The target is a cold shock domain-containing protein from Actinomycetota, and the sequence shown may be a single domain of it.

Target: MERGVVESFDAEQGWGVITSKALPDGEAAWVHFSAIDGTGFRALTAGDRVEFKFRPANQDGYHYVVTRVRKL

Starting minibinder: QARKAKLAKLLRGIDLEDLPPIARSLVDIYVYGIPDPNFTVELPEDADDAIYMWLLMVFRKVLARKAARAKKKKQQ

The two are predicted to dock like this:
């Protein structure tokens, strides 16, 4: 897993953005709430420190999609 | 299942254009079992509760906004 920080997360839209040194300069990873570890209502908060996995994919203008994420 | 039936009932009062794009994708995928090629997320099996809770929240907010808009339009 790589380390990152949640840049933004909109619970009503159901997605957010994670920044990380593991990504190329100028890139960020798109994250859907279903990729968040846990039970019940899953959400992130801007500024959260996370561990995550990602893959190349195009989603909402982002070129990386989070496959799994958990809060630190 | 009862959760999908509840969501489908709420959908009767919803204009799909009022839903966030991801909610429209999840309606097709989760409620109706229809693939969406524009939704690249592989939904984990353990996310069922989270998807239900999220869709329910979104549907309730959209319905409340629709009712509020209809009220405002009548007053004008």
């Amino acid at each position: 897993m790589e380390r990152g920080v949640v840049e933004s997360f909109d619970a009503e839209q159901g997605w957010g953005v994670i920044t990380s040194k593991a990504l190329p300069d100028g890139e960020a990873a798109w994250v859907h709430f279903s990729a968040i570890d846990g039970t019940g209502f899953r959400a992130l908060t801007a500024g959260d420190r996370v561990e995550f996995k990602f893959r190349p994919a195009n989603q909402d203008g982002y070129h990386y999609v989070v496959t799994r994420v958990r809060k630190l | 299942q009862a959760r999908k039936a509840k969501l489908a009932k709420l959908l009767r009062g919803i204009d799909l254009e009022d839903l966030p794009p991801i909610a429209r994708s999840l309606v097709d995928i989760y409620v109706y079992g229809i693939p969406d090629p524009n939704f690249t997320v592989e939904l984990p099996e353990d996310a069922d509760d989270a998807i239900y809770m999220w869709l329910l929240m979104v549907f309730r907010k959209v319905l409340a906004r629709k009712a509020a808009r209809a009220k405002k339009k009548k007053q004008q």

All structures and binding outcomes here are computer predictions, not measurements.

## Round 1: p.Leu55Phe and p.Met57Phe

The predicted binding outcome for p.Leu55Phe with p.Met57Phe, compared with the starting design, is a gain. Both sit in the binder's third helix. Met57 touches only target Phe41, whereas Phe57 also reaches target Ala11 and Glu12, so its broad ring may cover these loops better. Position 55 has no steady contact before or after, which makes Phe57 the likelier contributor, though neither is tested alone. Elsewhere, binder Asn38 gains a backbone hydrogen bond to target Gln59, and binder Asp46 loses its salt bridge to target Arg42. This variant becomes the reference, the best design so far and the base for further mutations.

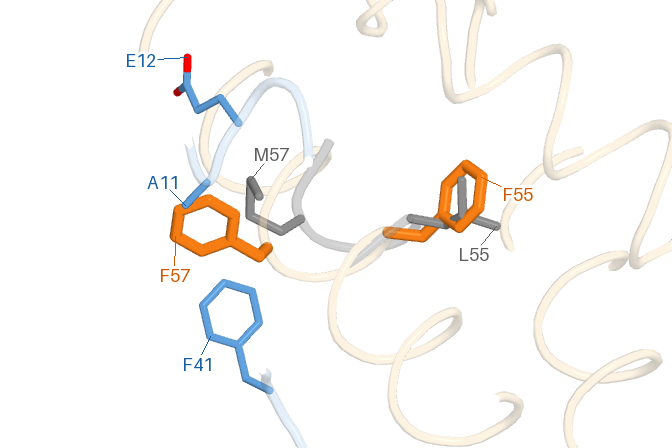
Binder mutations p.Met57Phe and p.Leu55Phe, with old side chains in gray, new ones in orange, and target Ala11, Glu12 and Phe41 in blue. Dashes in these pictures mark polar contacts in a single prediction; the text follows the consensus of the predictions, so the two can differ.

## Round 2: p.Ile22Thr and p.Leu26Phe

For the variant with p.Ile22Thr and p.Leu26Phe, predicted affinity declines. In the binder's second helix, position 22 trades packing against target Trp30 for contact with target Gln13. Leu26 spans target His32 and Phe33, but Phe26 keeps only His32. Losing touch with those aromatic rings could explain the decline, and neither mutation is carried forward.

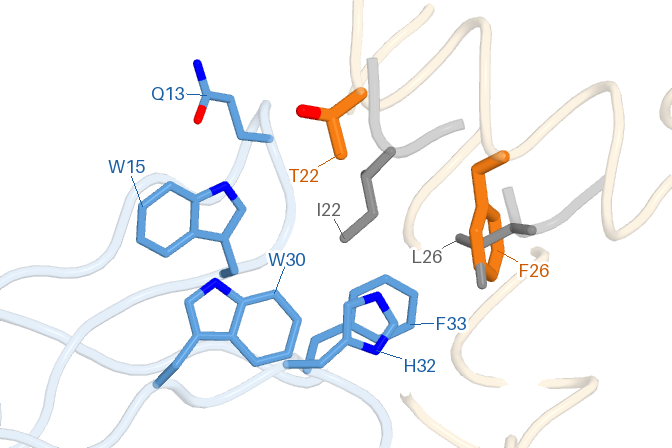
Binder mutations p.Ile22Thr and p.Leu26Phe with target Gln13, Trp15, Trp30, His32 and Phe33.

## Round 3: p.Phe57Trp and p.Lys61Glu

Together, p.Phe57Trp and p.Lys61Glu in the binder are expected to lower affinity sharply. In the reference, both third-helix residues lie against target Glu12, and Phe57 also meets target Ala11 and Phe41. The variant cannot be placed reliably on the target, so its contacts are unknown. Glu61 may repel the like-charged Glu12, or tryptophan may be too large for the site. The reference stands.

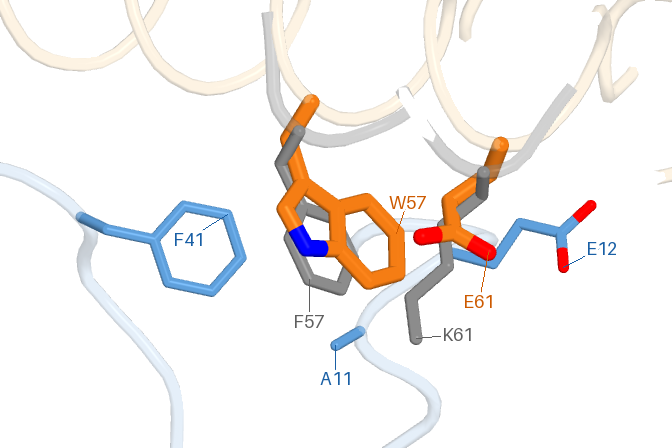
Binder mutations p.Phe57Trp and p.Lys61Glu with target Ala11, Glu12 and Phe41.

## Round 4: p.Leu43Phe and p.Ile51Val

For p.Leu43Phe with p.Ile51Val, the computed call is weaker binding than the reference. Binder loop residue Leu43 only grazes target His32 and Ser34, while Phe43 settles against Ser34. In the third helix, Val51 still meets target Phe33, with one carbon fewer to bury. Binder Pro20, Leu26 and Thr40 each lose a contact, suggesting a shifted fit that outweighs the new packing. Both mutations are dropped.

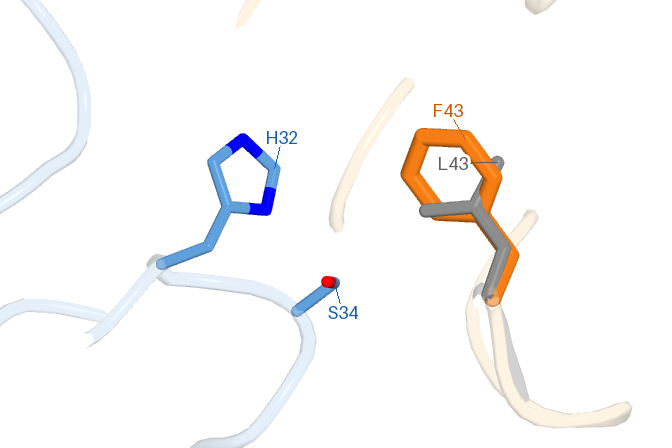
Binder mutation p.Leu43Phe with target His32 and Ser34.

## Round 5: p.Leu26Asn and p.Ala50Gln

The short version for p.Leu26Asn with p.Ala50Gln: much worse predicted binding. Both original residues touch target Phe33, with Leu26 also against target His32 and Ala50 against target Arg42. No dependable complex emerges for the variant. Polar amides are plausibly poor partners for the nonpolar Phe33 ring, and glutamine needs far more room than alanine. The reference is unchanged.

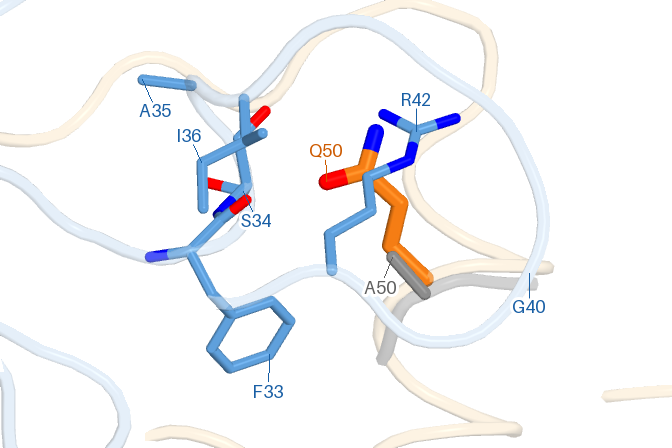
Binder mutation p.Ala50Gln with target residues including Phe33, Ser34, Gly40 and Arg42.

## Round 6: p.Leu26Phe and p.Leu43Phe

Against the reference, the modelled binding outcome for p.Leu26Phe with p.Leu43Phe is a large loss. Binder Phe43 again picks up target Ser34, and binder Phe26 again holds target His32 while giving up Phe33. A rigid ring may be less able than branched leucine to fit against both neighbors. Each mutation has now lost with different partners, which casts doubt on both, and neither is kept.

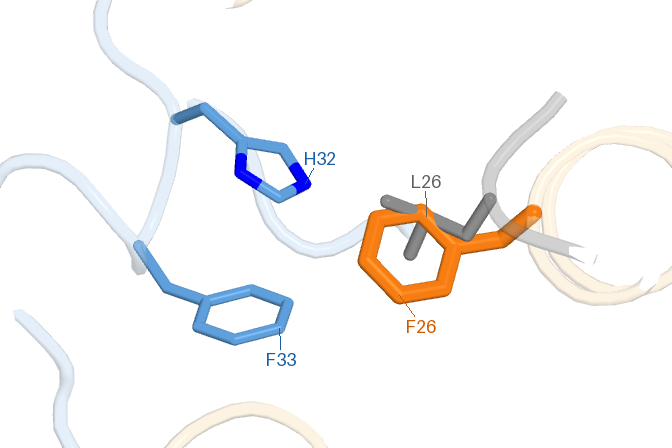
Binder mutation p.Leu26Phe with target His32 and Phe33.

## Round 7: p.Val41Gly

For the p.Val41Gly variant, predicted affinity falls steeply. Val41 sits in the binder loop ahead of the third helix and rests on target Trp30 and His32. With glycine there, the binder has no convincing bound position. This lone mutation shows that the valine matters to the prediction, probably because it both covers the rings and restrains the loop. Val41 stays.

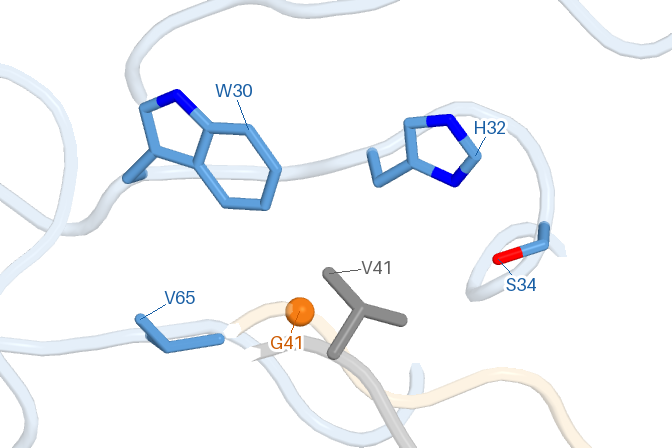
Binder mutation p.Val41Gly with target Trp30, His32, Ser34 and Val65.

## Round 8: p.Ala47Thr and p.Arg65Lys

The binder mutations p.Ala47Thr and p.Arg65Lys are expected to lower affinity. Early in the third helix, Thr47 presses against target Ser34, which alanine only brushes. Farther along, Lys65 fails to keep the salt bridge that Arg65 makes with target Glu12. Lysine has the same charge, so arginine's reach and forked tip may be what that pairing needs. Binder Leu26 and Val41 also lose target His32. The pair is set aside.

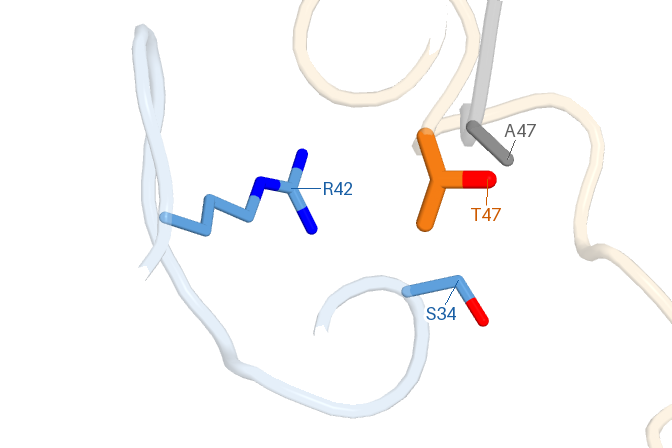
Binder mutation p.Ala47Thr with target Ser34 and Arg42.

## Round 9: p.Phe39Asn and p.Ala50Trp

The call on p.Phe39Asn with p.Ala50Trp is greatly weakened predicted binding. In the reference, binder loop residue Phe39 leans on target His32, and binder Ala50 tucks against target Phe33 and Arg42. The variant's placement is too uncertain to read contacts from. Asparagine removes a ring, while tryptophan, like glutamine earlier, may overcrowd position 50. The reference holds.

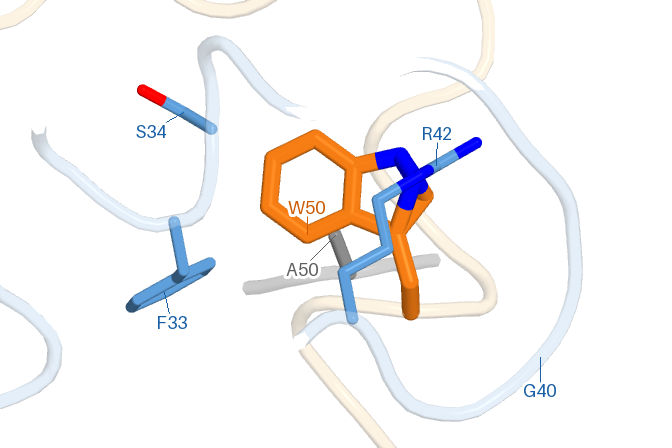
Binder mutation p.Ala50Trp with target Phe33, Ser34, Gly40 and Arg42.

## Round 10: p.Gln1Ser and p.Ile22Thr

The short version for p.Gln1Ser with p.Ile22Thr: better predicted binding. The binder's first residue makes no lasting target contact in either form. At position 22, packing on target Trp30 gives way to a hydrogen bond with the backbone of target Gln13, something threonine's hydroxyl can offer and isoleucine cannot. That bond is a plausible source of the gain, though Ser1 may contribute. It is absent in round 2, where Thr22 comes with Phe26. Both mutations enter the reference.

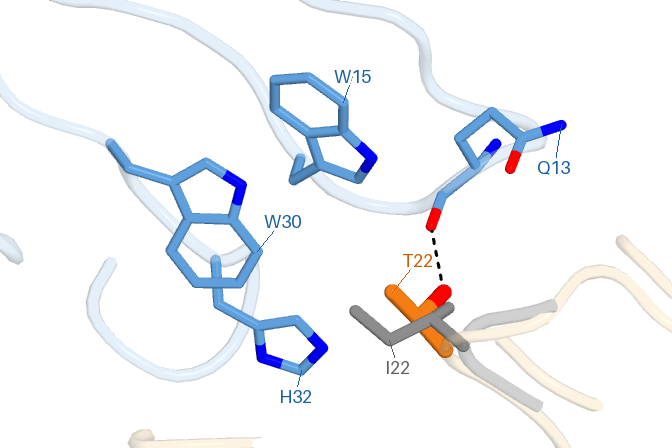
Binder mutation p.Ile22Thr with target Gln13, Trp15, Trp30 and His32.

## Round 11: p.Leu26Phe and p.Phe39Tyr

The predicted binding outcome for p.Leu26Phe with p.Phe39Tyr is a heavy loss against the new reference. Binder Tyr39 leaves target His32 for Trp30 and Gln59, perhaps to accommodate its added hydroxyl. Binder Phe26 once more misses target Phe33. New contacts to target Glu12 and Gln13 apparently do not compensate, and the variant is discarded.

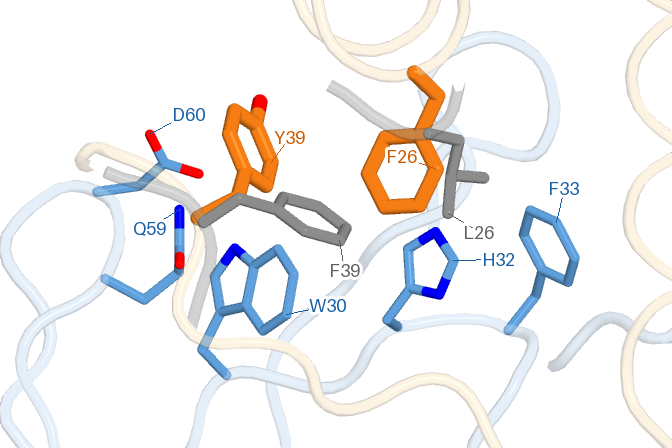
Binder mutations p.Phe39Tyr and p.Leu26Phe with target Trp30, His32, Phe33, Gln59 and Asp60.

## Round 12: p.Phe39Leu and p.Thr40Trp

With p.Phe39Leu and p.Thr40Trp, computed affinity drops markedly. Binder Leu39 swaps target His32 for Trp30. Binder Thr40 hydrogen-bonds through its backbone to target Arg55 and Gln59, and through its side chain to Gln59. Trp40 lies against target Arg55 and Val65, but of those bonds keeps only the backbone one to Gln59. Added bulk seems a poor exchange for this polar network, and the reference remains.

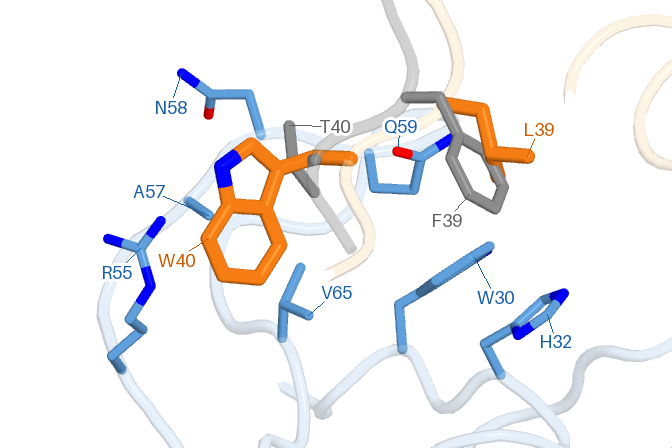
Binder mutations p.Thr40Trp and p.Phe39Leu with target residues including Trp30, His32, Arg55, Gln59 and Val65.

## Round 13: p.Glu42Met and p.Trp54Val

Introducing p.Glu42Met and p.Trp54Val into the binder is expected to cut affinity severely. Loop residue Glu42 forms a salt bridge with target Arg55. Third-helix Trp54 contacts target Gln13, Gly14 and Phe33, and hydrogen-bonds to the backbone of target Ala11. The variant yields no trustworthy complex. Methionine lacks the charge, and valine lacks both the wide ring and its NH donor, so either could be responsible. Neither is retained.

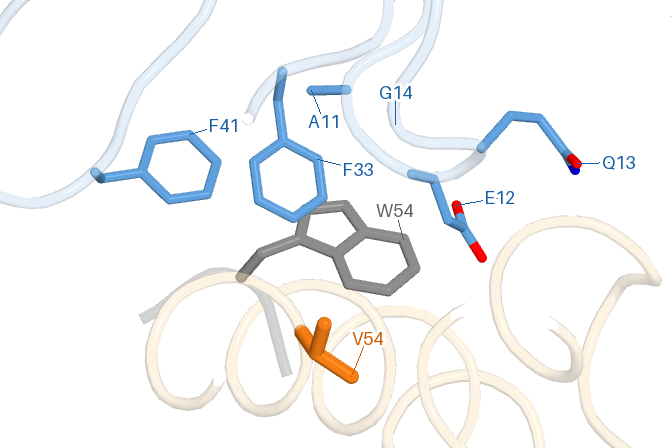
Binder mutation p.Trp54Val, overlaid on the reference's pose, with target Ala11, Glu12, Gln13, Gly14, Phe33 and Phe41.

## Round 14: p.Asp46Val and p.Arg65Met

For p.Asp46Val with p.Arg65Met, the modelled call is far weaker binding. Binder Val46 preserves the backbone hydrogen bond to target Arg42, but puts a nonpolar group near that positive charge. Binder Met65 loses the salt bridge to target Glu12. Binder Asp49 and Lys61 form new bridges to Arg42 and Glu12 respectively, while packing slips at binder Pro20, Leu26 and Thr40. The contacts only partly explain so large a drop. The reference carries on.

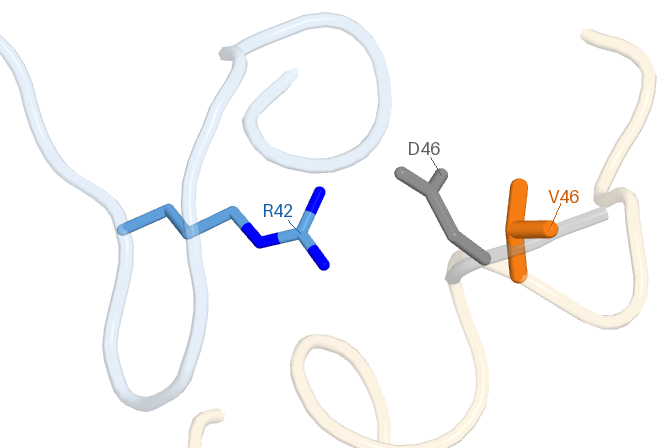
Binder mutation p.Asp46Val with target Arg42.

## Round 15: p.Met53Glu and p.Trp54Gly

In short, p.Met53Glu with p.Trp54Gly gives much worse predicted binding. Binder Met53 covers target Gly40 and Phe41, next to where binder Trp54 meets target Phe33 and the Ala11 backbone. How the variant would dock is unresolved. Glutamate brings charge to a nonpolar patch, while glycine removes the whole ring and may loosen the helix. Both original residues stay.

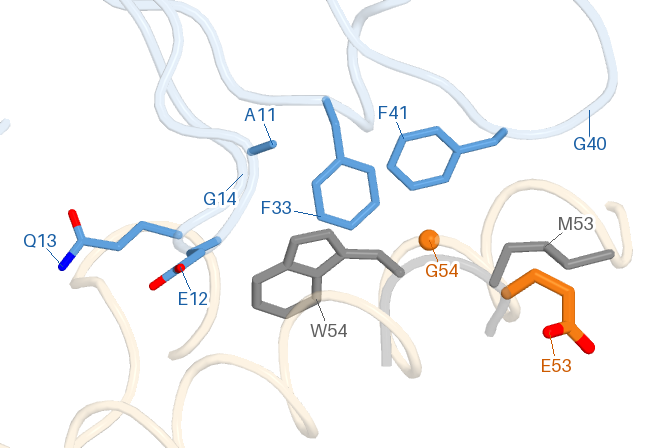
Binder mutations p.Trp54Gly and p.Met53Glu with target residues including Ala11, Gly14, Phe33, Gly40 and Phe41.

## Round 16: p.Val62Ala

Compared with the reference, the predicted binding outcome for p.Val62Ala is a gain. This third-helix position has no stable target contact as either valine or alanine, so direct contacts do not explain it. Elsewhere, binder Ala47 and Val58 gain packing on target Ser34 and Glu12 respectively, and binder Leu26 loses target His32. Alanine favors helices more than valine does and may help this one seat itself. Ala62 joins the reference.

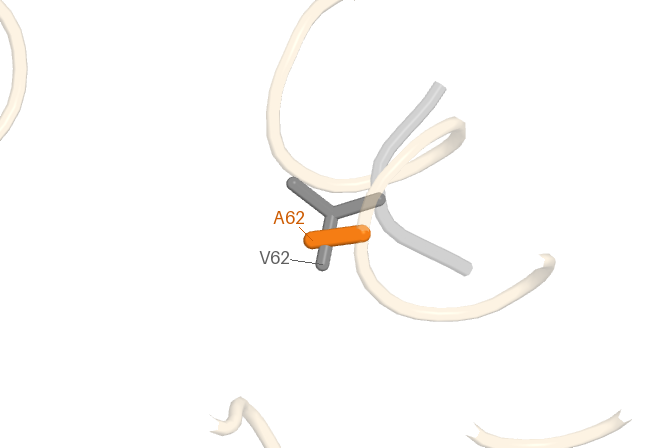
Binder mutation p.Val62Ala, with no target residue near enough to draw.

## Round 17: p.Leu26Tyr and p.Phe57Val

For the variant with p.Leu26Tyr and p.Phe57Val, expected affinity declines sharply. In the reference, binder Leu26 touches target Phe33, and binder Phe57 spans target Ala11, Glu12 and Phe41. No reliable bound arrangement is found for the variant. Tyrosine may share phenylalanine's apparent trouble at position 26, and valine is probably too short to replace the ring at 57. Neither is adopted.

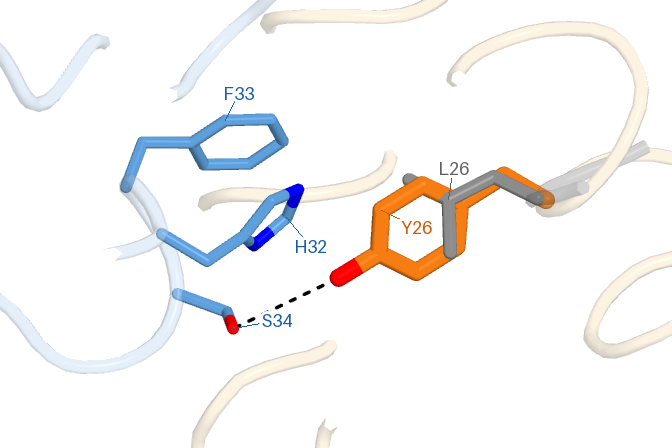
Binder mutation p.Leu26Tyr with target His32, Phe33 and Ser34.

## The final design

The best design overall comes from round 16 and carries p.Gln1Ser, p.Ile22Thr, p.Leu55Phe, p.Met57Phe and p.Val62Ala. Its predicted binding is far better than the starting design's, and its interface is modelled with confidence.

Final sequence: SARKAKLAKLLRGIDLEDLPPTARSLVDIYVYGIPDPNFTVELPEDADDAIYMWFLFVFRKALARKAARAKKKKQQ

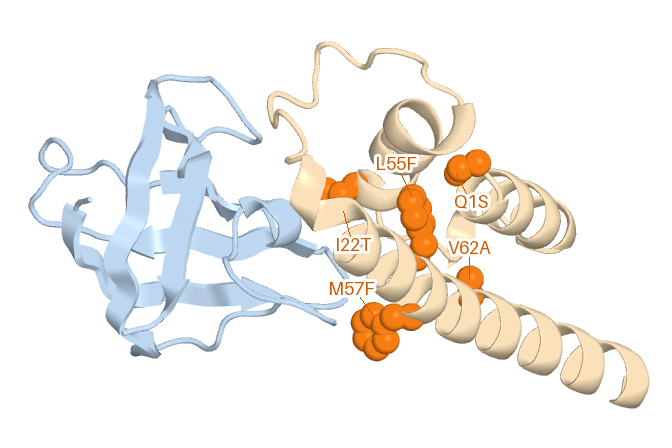
The final complex, with the target in pale blue, the binder in pale orange and side chains that differ from the start as orange spheres.

## What this target wants

The predictions favor close-fitting nonpolar cover for target Trp30, His32, Phe33 and Phe41. On the binder, that means aromatic rings at Phe39, Trp54 and Phe57, aliphatic side chains at Leu26, Val41, Ile51 and Met53, and a small residue at Ala50. Of these, only Val41 is tested alone, so the rest are inferred from contacts and paired mutations.

Around that core, the predictions favor specific polar partners: binder Thr22 for the backbone of target Gln13, binder Thr40 for target Arg55 and Gln59, binder Asp46 for target Arg42, and binder Arg65 for target Glu12. Away from the contact surface, alanine is preferred to valine at binder position 62.

The binder changes they argue against are rings at 26 and 43, bulk at 40 and 50, shrinking 41 or 54, and acidic residues facing target Glu12 or Phe41.